Target, a PqqD family protein from an unclassified Microbacterium: MTGTAIPHRAEHVAWTAVDGCVYAVSPAGPTPFTVVELSETGSSVWMHIDGTAAVPSIVRRVADEWGVGTDDVAEGVRSFLRQLTDQHLVVWEATIPETSPPAPM

Starting antibody Fv: VH: EVQLVESGGGLVQPGGSLRLSCAASGFTISDSVMHWVRQAPGKGLEWVASIDLFITKKYYADSVKGRFTISADTSKNTAYLQMNSLRAEDTAVYYCARDNDAGFSPSKMAYWGQGTLVTVSS VL: DIQMTQSPSSLSASVGDRVTITCRASQSIEKFLAWYQQKPGKAPKLLIYSATTLQSGVPSRFSGSRSGTDFTLTISSLQPEDFATYYCQQQSDRGYPSFTFGQGTKVEIK

This is the structural model for those sequences.
């Protein structure tokens, strides 16, 4: 994840917030679908994934919300975004491909 | 399997210092919330301190602020409680406890160690 | 710190009885309350979190409920192994610098 990478909540993800905690499920995930429950801190990150903010901006906003420095949360935010991607809840804004190897046949 | 093992308790005089350790196994404490909770003999549970390693934020009970410092060394998979300016009322069994994974699931103390005794007596 | 006021401080009951323990938060804590069981000489055991959610492996005779800042732990049919002290606890780390416990309720079997 680079300084220009922009995460998006996955297309058609169903989510709601109850008492400040997000519950989410992705239709792109494996069946049977599992509702993923986010903690208060995880929900903070989720709420800042607006499809326009790059990772450094998300880090700053989360840091401001919790009253900590950006260095305090940067790795946690990056790690969490990777985990959300693995759970099919986050996708990344497409970039112009360079010389990427073709997928195996 | 998740295990938490406290150590470093013992007898200390008022005004003295101790450092407690909570060695974790079966999970990595990175991105966890770790807690210290104490129980004076014959008394109830009292929360002491917490460290959220996801956002790197520390929280303390009013009774210990300025005297106790919670910390962690993720390379040793260990949380610590540095206790300074100890008082008789700090006498207790000290437990460490772990939340579930940071970022996921609500905060809760699902895993506990067996405790280490701290006695503050002249 | 938020105060968690538990009642009663102790009770005696017979096997098979329905037991109810209450906990009141001094201000709103939303759903963020946990219940723990502790037997003498042992570490506490999590029973319920988020006011109503049963921890994995906990018998279904335990349940939790919430009405505003009032929270209730219910044991629908008391068993001999349920003799213990029960604690409620505030769970929130957002805006509240404490994870405060209630003072405990000792359940004694007649």
């Amino acid at each position: 994840m680079t300084g220009t990478a922009i995460p998006h909540r996955a297309e058609h993800v169903a989510w709601t917030a109850v008492d400040g905690c997000v519950y989410a499920v992705s239709p792109a995930g494996p069946t049977p679908f599992t509702v993923v429950e986010l903690s208060e801190t995880g929900s903070s990150v989720w709420m800042h994934i607006d499809g326009t903010a790059a990772v450094p901006s998300i880090v700053r906003r989360v840091a401001d919300e919790w009253g900590v420095g950006t260095d305090d949360v940067a790795e946690g935010v990056r790690s969490f975004l990777r985990q959300l991607t693995d759970q099919h809840l986050v996708v990344w804004e497409a970039t112009i491909p360079e010389t990427s190897p073709p997928a195996p046949m | 399997e998740v295990q938490l093992v406290e150590s470093g308790g013992g007898l200390v005089q008022p005004g003295g210092s101790l450092r407690l350790s909570c060695a974790a196994s079966g999970f990595t404490i990175s991105d966890s919330v770790m807690h210290w909770v104490r129980q004076a003999p014959g008394k109830g549970l009292e929360w002491v301190a917490s460290i959220d390693l996801f956002i790197t934020k520390k929280y303390y009970a009013d009774s210990v602020k300025g005297r106790f410092t919670i910390s962690a060394d993720t390379s040793k998979n260990t949380a610590y409680l540095q206790m300074n300016s100890l008082r008789a009322e700090d006498t207790a069994v000290y437990y460490c406890a772990r939340d579930n994974d940071a970022g996921f699931s609500p905060s809760k103390m699902a895993y506990w160690g067996q405790g280490t005794l701290v006695t503050v007596s002249s | 710190d938020i105060q968690m006021t538990q009642s009663p401080s102790s009770l005696s009951a017979s096997v098979g009885d329905r037991v109810t323990i209450t906990c009141r938060a001094s201000q709103s804590i939303e759903k963020f309350l946990a219940w723990y069981q502790q037997k003498p000489g042992k570490a506490p055991k999590l029973l319920i979190y988020s006011a109503t959610t049963l921890q994995s492996g906990v018998p279904s005779r335990f349940s939790g409920s919430r009405s505003g800042t009032d929270f209730t732990l219910t044991i629908s049919s008391l068993q001999p192994e349920d003799f213990a002290t029960y604690y409620c606890q505030q769970q929130s780390d957002r805006g509240y610098p404490s994870f405060t416990f209630g003072q405990g309720t000792k359940v004694e079997i007649k």

The site spans helical residues around E40, W66 and F80, strand residues including V36 to L38, and loop residues such as D19 and S39. Antibody residues are marked heavy or light and numbered sequentially along each chain; unmarked residues are the target's. The structures and binding effects here, however plausible, are only computed predictions, never measurements.

## Design 1

Does heavy G103R with light E30P/S92F favour or disfavour binding? In the starting baseline, heavy G103 hydrogen-bonds to S39 through its backbone, light E30 lies against like-charged D19, and light S92 hydrogen-bonds to E40.

Prediction: It strongly disfavours binding. No reliable pose emerges, so the cause is unclear, though phenylalanine cannot make serine's bond to E40.

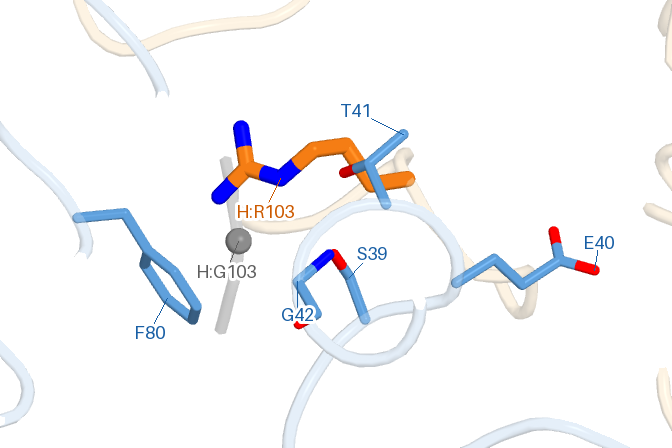
Heavy G103R overlaid on the baseline pose near S39 and F80, with the old side chain gray, the new one orange and target residues blue. Only one of the repeated predictions is pictured each time, with dashes for its possible hydrogen bonds; the text counts only contacts that most of the models share.

## Design 2

Does heavy F54E/P106R with light E30R tend to improve or spoil binding? Heavy F54 nestles among T41, V45, G76, V77 and F80, heavy P106 touches E37, and light E30 adjoins D19.

Prediction: It tends to spoil it, leaving the pose uncertain. A charge in the largely nonpolar patch around heavy F54 is one plausible cause.

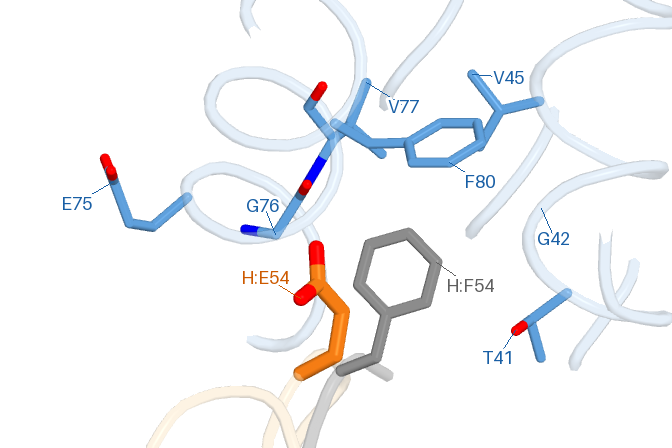
Heavy F54E overlaid on the baseline pose near T41, V45 and F80.

## Design 3

Would I regret ordering heavy K57Y? This CDR-H2 lysine hydrogen-bonds to the backbone of W66.

Prediction: Probably; binding gets much worse, with no dependable pose. A rigid ring may be unable to reach that backbone as the flexible lysine does.

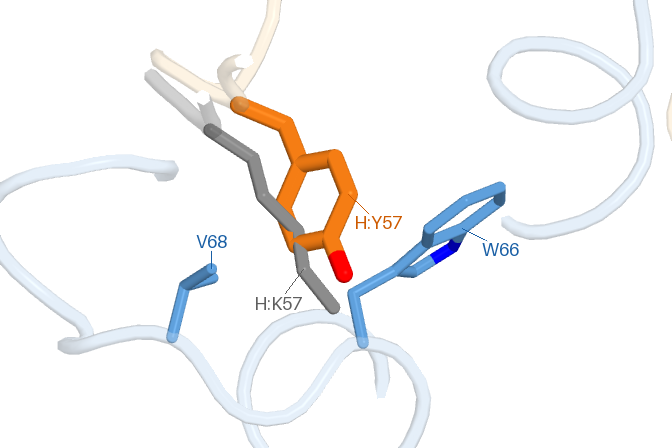
Heavy K57Y beside W66 and V68.

## Design 4

True or false: would light R94S outperform the baseline? This CDR-L3 arginine rests against E40 and W66, forms a salt bridge with E65, and bonds to E40 through its backbone.

Prediction: False, it falls far short, and its placement is uncertain. Serine presumably lacks the reach and positive charge these acidic neighbours favour.

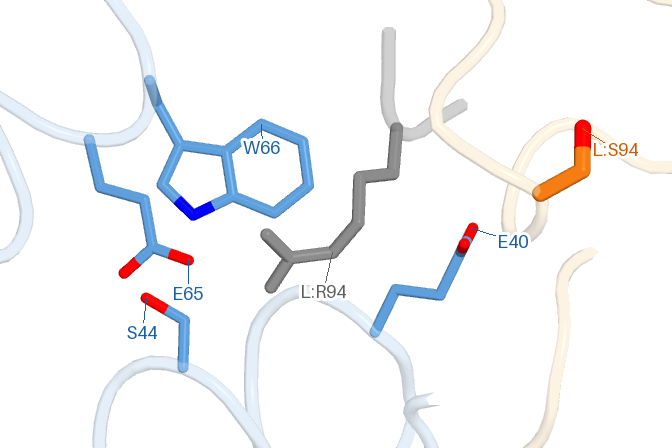
Light R94S overlaid on the baseline pose near E40, E65 and W66.

## Design 5

How does heavy D101N with light D93Y/G95S affect recognition? Light D93 bonds to E40 through its backbone but brings a like charge close. The other two have no lasting target contact.

Prediction: Recognition improves, making this the baseline. Light Y93 keeps the backbone bond and leans on E40 and W66, while light R94 trades its backbone bond to E40 for a salt bridge. Heavy N101 and light S95 make no steady contact. Less repulsion and more packing may explain the gain, though no change is tested alone.

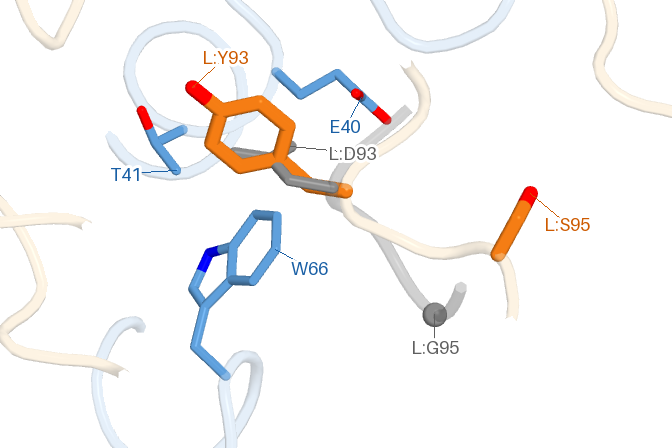
Light D93Y/G95S near E40, T41 and W66.

## Design 6

Is the interaction likely to be reinforced by light R94P? The arginine now forms salt bridges with E40 and E65.

Prediction: No, it is likely badly undermined, and no convincing pose appears. Like serine, proline removes the charge, and it may also distort the loop.

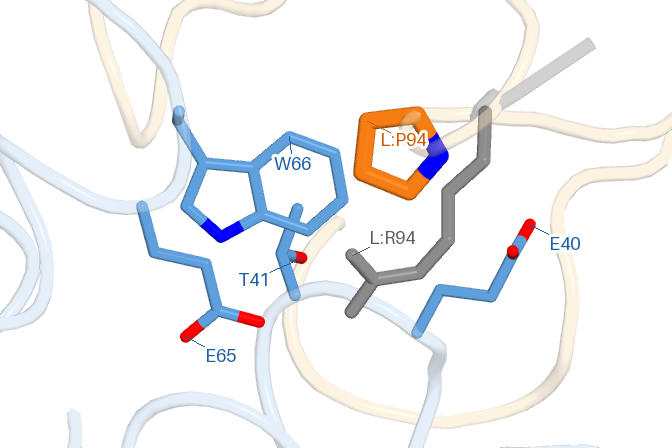
Light R94P overlaid on the baseline pose near E40, E65 and W66.

## Design 7

Does heavy F54E/G103N favour or disfavour binding? Heavy F54 occupies the patch between T41 and F80, and the backbone of heavy G103 pairs with S39.

Prediction: It strongly disfavours binding, without a trustworthy pose. Losing the ring or crowding the backbone pairing could each contribute.

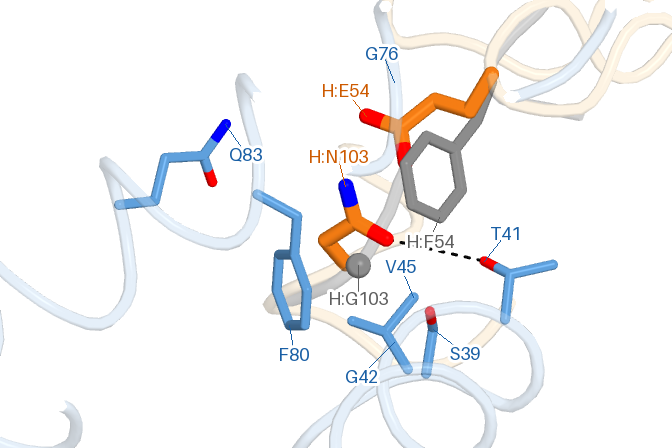
Heavy F54E/G103N near S39, T41 and F80.

## Design 8

Does heavy P106S with light Q91L tend to improve or spoil binding? Heavy P106, in CDR-H3, rests on E37, while light Q91 only grazes E40.

Prediction: It tends to improve it, and both changes join the baseline. Heavy S106 hydrogen-bonds to E37, light L91 still just grazes E40, and light R94 swaps its E40 salt bridge back for a backbone bond. A hydroxyl suits the carboxylate of E37, but the leucine may also contribute.

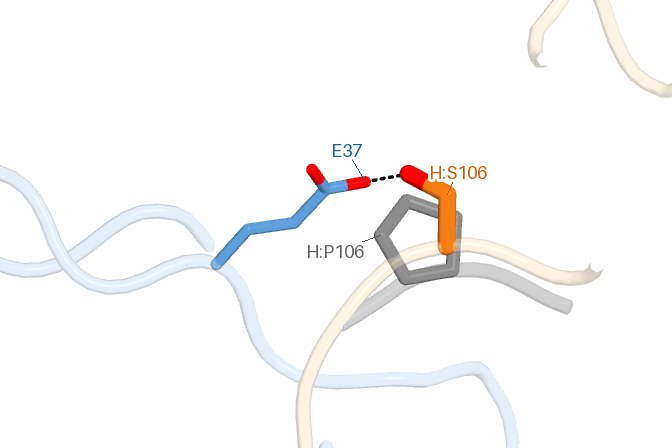
Heavy P106S beside E37.

## Design 9

Would I regret ordering light S92G/Y93W? Light S92 hydrogen-bonds to E40; light Y93 bonds to it through its backbone and lies against W66.

Prediction: Probably; binding gets far worse. Light G92 loses contact, and light W93 only packs against E40. Light F32 also loses its packing there, and light R94 its bond to the E40 backbone. The network around E40 seems to unravel.

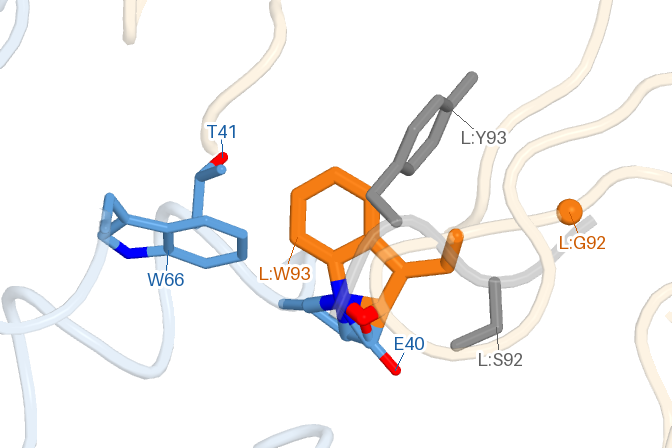
Light S92G/Y93W near E40, T41 and W66.

## Design 10

True or false: would heavy F54Y/N101S beat the baseline? Heavy F54 touches T41, G76 and F80, while heavy N101 has no steady partner.

Prediction: False, it underperforms by a wide margin. The tyrosine keeps the same neighbours and the serine gains none, so the contacts leave the drop unexplained.

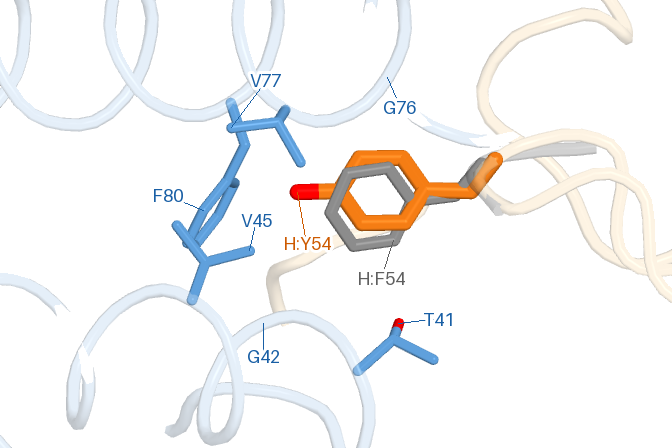
Heavy F54Y near T41, G76 and F80.

## Design 11

What does heavy D31E/G103R do to recognition? Heavy D31, in CDR-H1, brushes S79 and Q83, and heavy G103 bonds to S39.

Prediction: Recognition suffers. Heavy E31 brushes only Q83, while heavy R103 keeps the S39 bonds and reaches F80. The contacts show no clear cause, though the loop may prefer glycine's flexibility.

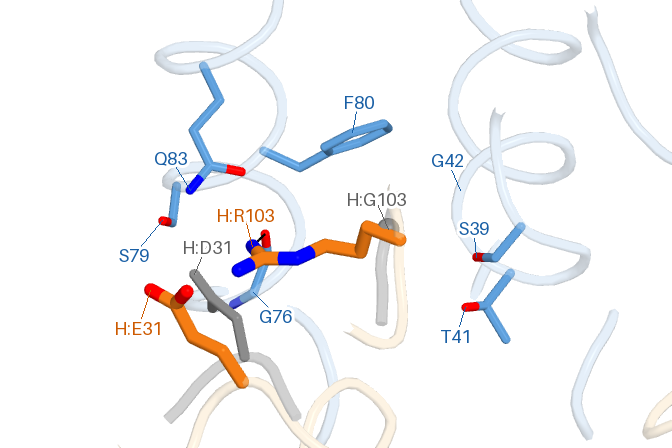
Heavy D31E/G103R near S39, F80 and Q83.

## Design 12

Is heavy D31S/G103I likely to reinforce the interaction? Again, heavy D31 skims S79 and Q83, and heavy G103 pairs with S39.

Prediction: No, it likely undermines it. Heavy S31 loses contact. Heavy I103 meets F80 and Q83 but keeps only part of the bonding to S39, while heavy F104 leaves F80 and gains Q87. The branched side chain may displace its neighbour.

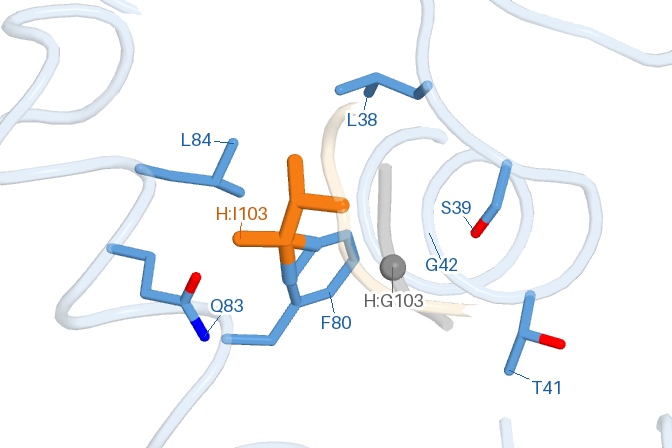
Heavy G103I near S39, F80 and Q83.

## Design 13

Does heavy T56H/F104I favour or disfavour binding? Heavy T56 touches D72 and bonds to its backbone. Heavy F104 sits among V36, L38, F80, Q83 and L84.

Prediction: It disfavours binding. The histidine preserves the D72 contacts, but the isoleucine reaches only V36 and Q83, suggesting that it underfills this hydrophobic pocket.

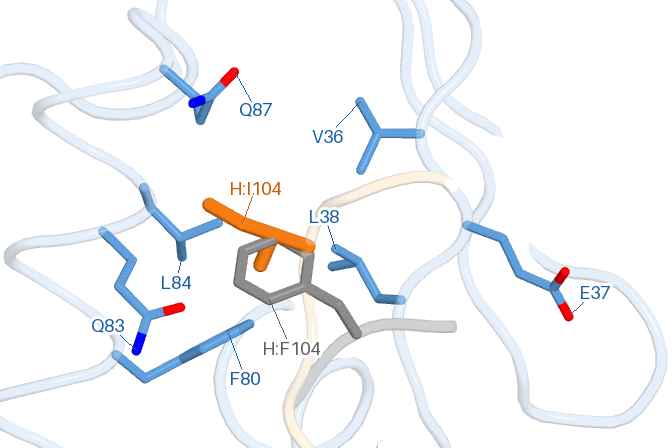
Heavy F104I near V36, L38, F80, Q83 and L84.

## Design 14

Does heavy S106F tend to improve or spoil binding? The serine hydrogen-bonds to E37.

Prediction: It tends to spoil it badly. Phenylalanine finds no steady contact. Since proline was tolerated here, bulk probably matters as well as the lost bond.

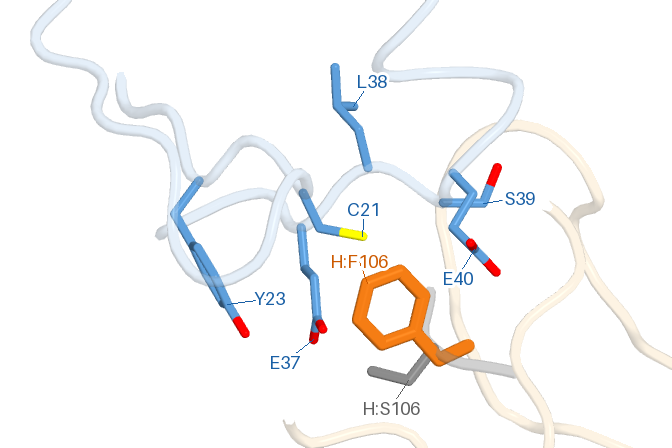
Heavy S106F near Y23 and E37.

## Design 15

Would I regret ordering light E30G? This CDR-L1 glutamate presses against the similarly charged D19.

Prediction: No, it improves binding and becomes the baseline. The glycine hardly meets D19, but light K31 gains a backbone bond to D19 and light F32 packs against it. Relieving repulsion probably lets the loop settle closer. Proline and arginine also removed this acid, but their other changes may have masked any benefit.

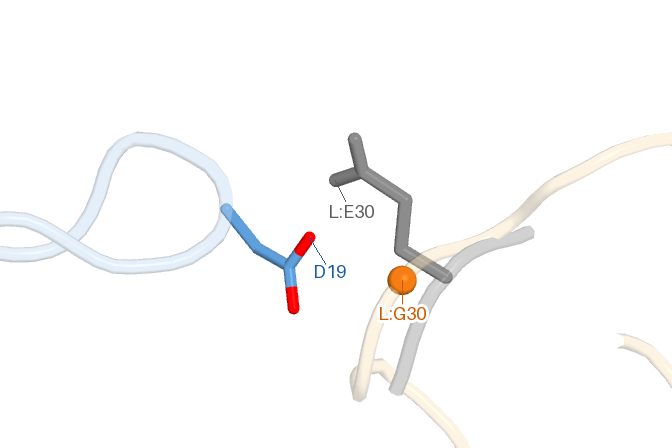
Light E30G beside D19.

## Design 16

True or false: would heavy D52N/F54Y outperform the baseline? Heavy D52 grazes T41, and heavy F54 contacts T41, G76 and F80.

Prediction: False, it does far worse. Heavy N52 still grazes T41. Heavy Y54 bonds to the G76 backbone and stays against G76 and F80, but loses T41. Both tyrosine designs fare poorly, hinting that a hydroxyl is unwelcome here, although each carries another change.

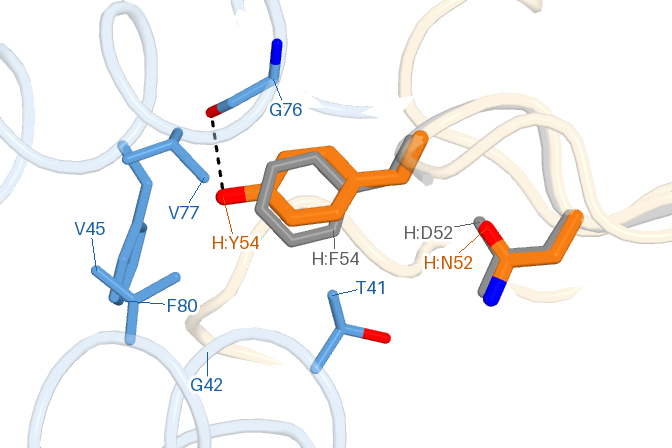
Heavy D52N/F54Y near T41, G76 and F80.

## What does this target want?

Design 15 is the best overall, with a confidently modelled interface and far better predicted binding than the start. It carries heavy D101N/P106S and light E30G/Q91L/D93Y/G95S.

Final sequence: VH: EVQLVESGGGLVQPGGSLRLSCAASGFTISDSVMHWVRQAPGKGLEWVASIDLFITKKYYADSVKGRFTISADTSKNTAYLQMNSLRAEDTAVYYCARDNNAGFSSSKMAYWGQGTLVTVSS VL: DIQMTQSPSSLSASVGDRVTITCRASQSIGKFLAWYQQKPGKAPKLLIYSATTLQSGVPSRFSGSRSGTDFTLTISSLQPEDFATYYCQQLSYRSYPSFTFGQGTKVEIK

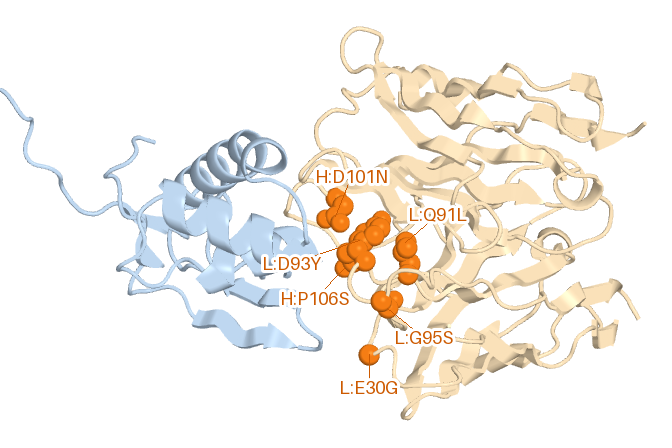
The final complex, with the target pale blue, the binder pale orange and side chains that differ from the start as orange spheres.

The predictions favour phenylalanine at heavy 54 and 104, against the nonpolar surfaces around F80, and glycine at heavy 103, whose backbone pairs with S39. Each was replaced only alongside other changes, so these preferences are tentative. Single changes give firmer support to lysine at heavy 57 for the W66 backbone, arginine at light 94 for E40 and E65, and serine over a bulky ring at heavy 106, beside E37.

Along the acidic part of the site, the modelled interface favours hydrogen-bond donors and positive charges: light S92 and heavy S107 at E40, light K31 at E37, and light R66 at D19. Light Y93 adds packing against W66, and glycine suits light 30. The predictions argue against acids facing D19 or E40, added charge or a hydroxyl at heavy 54, and a smaller side chain at heavy 104.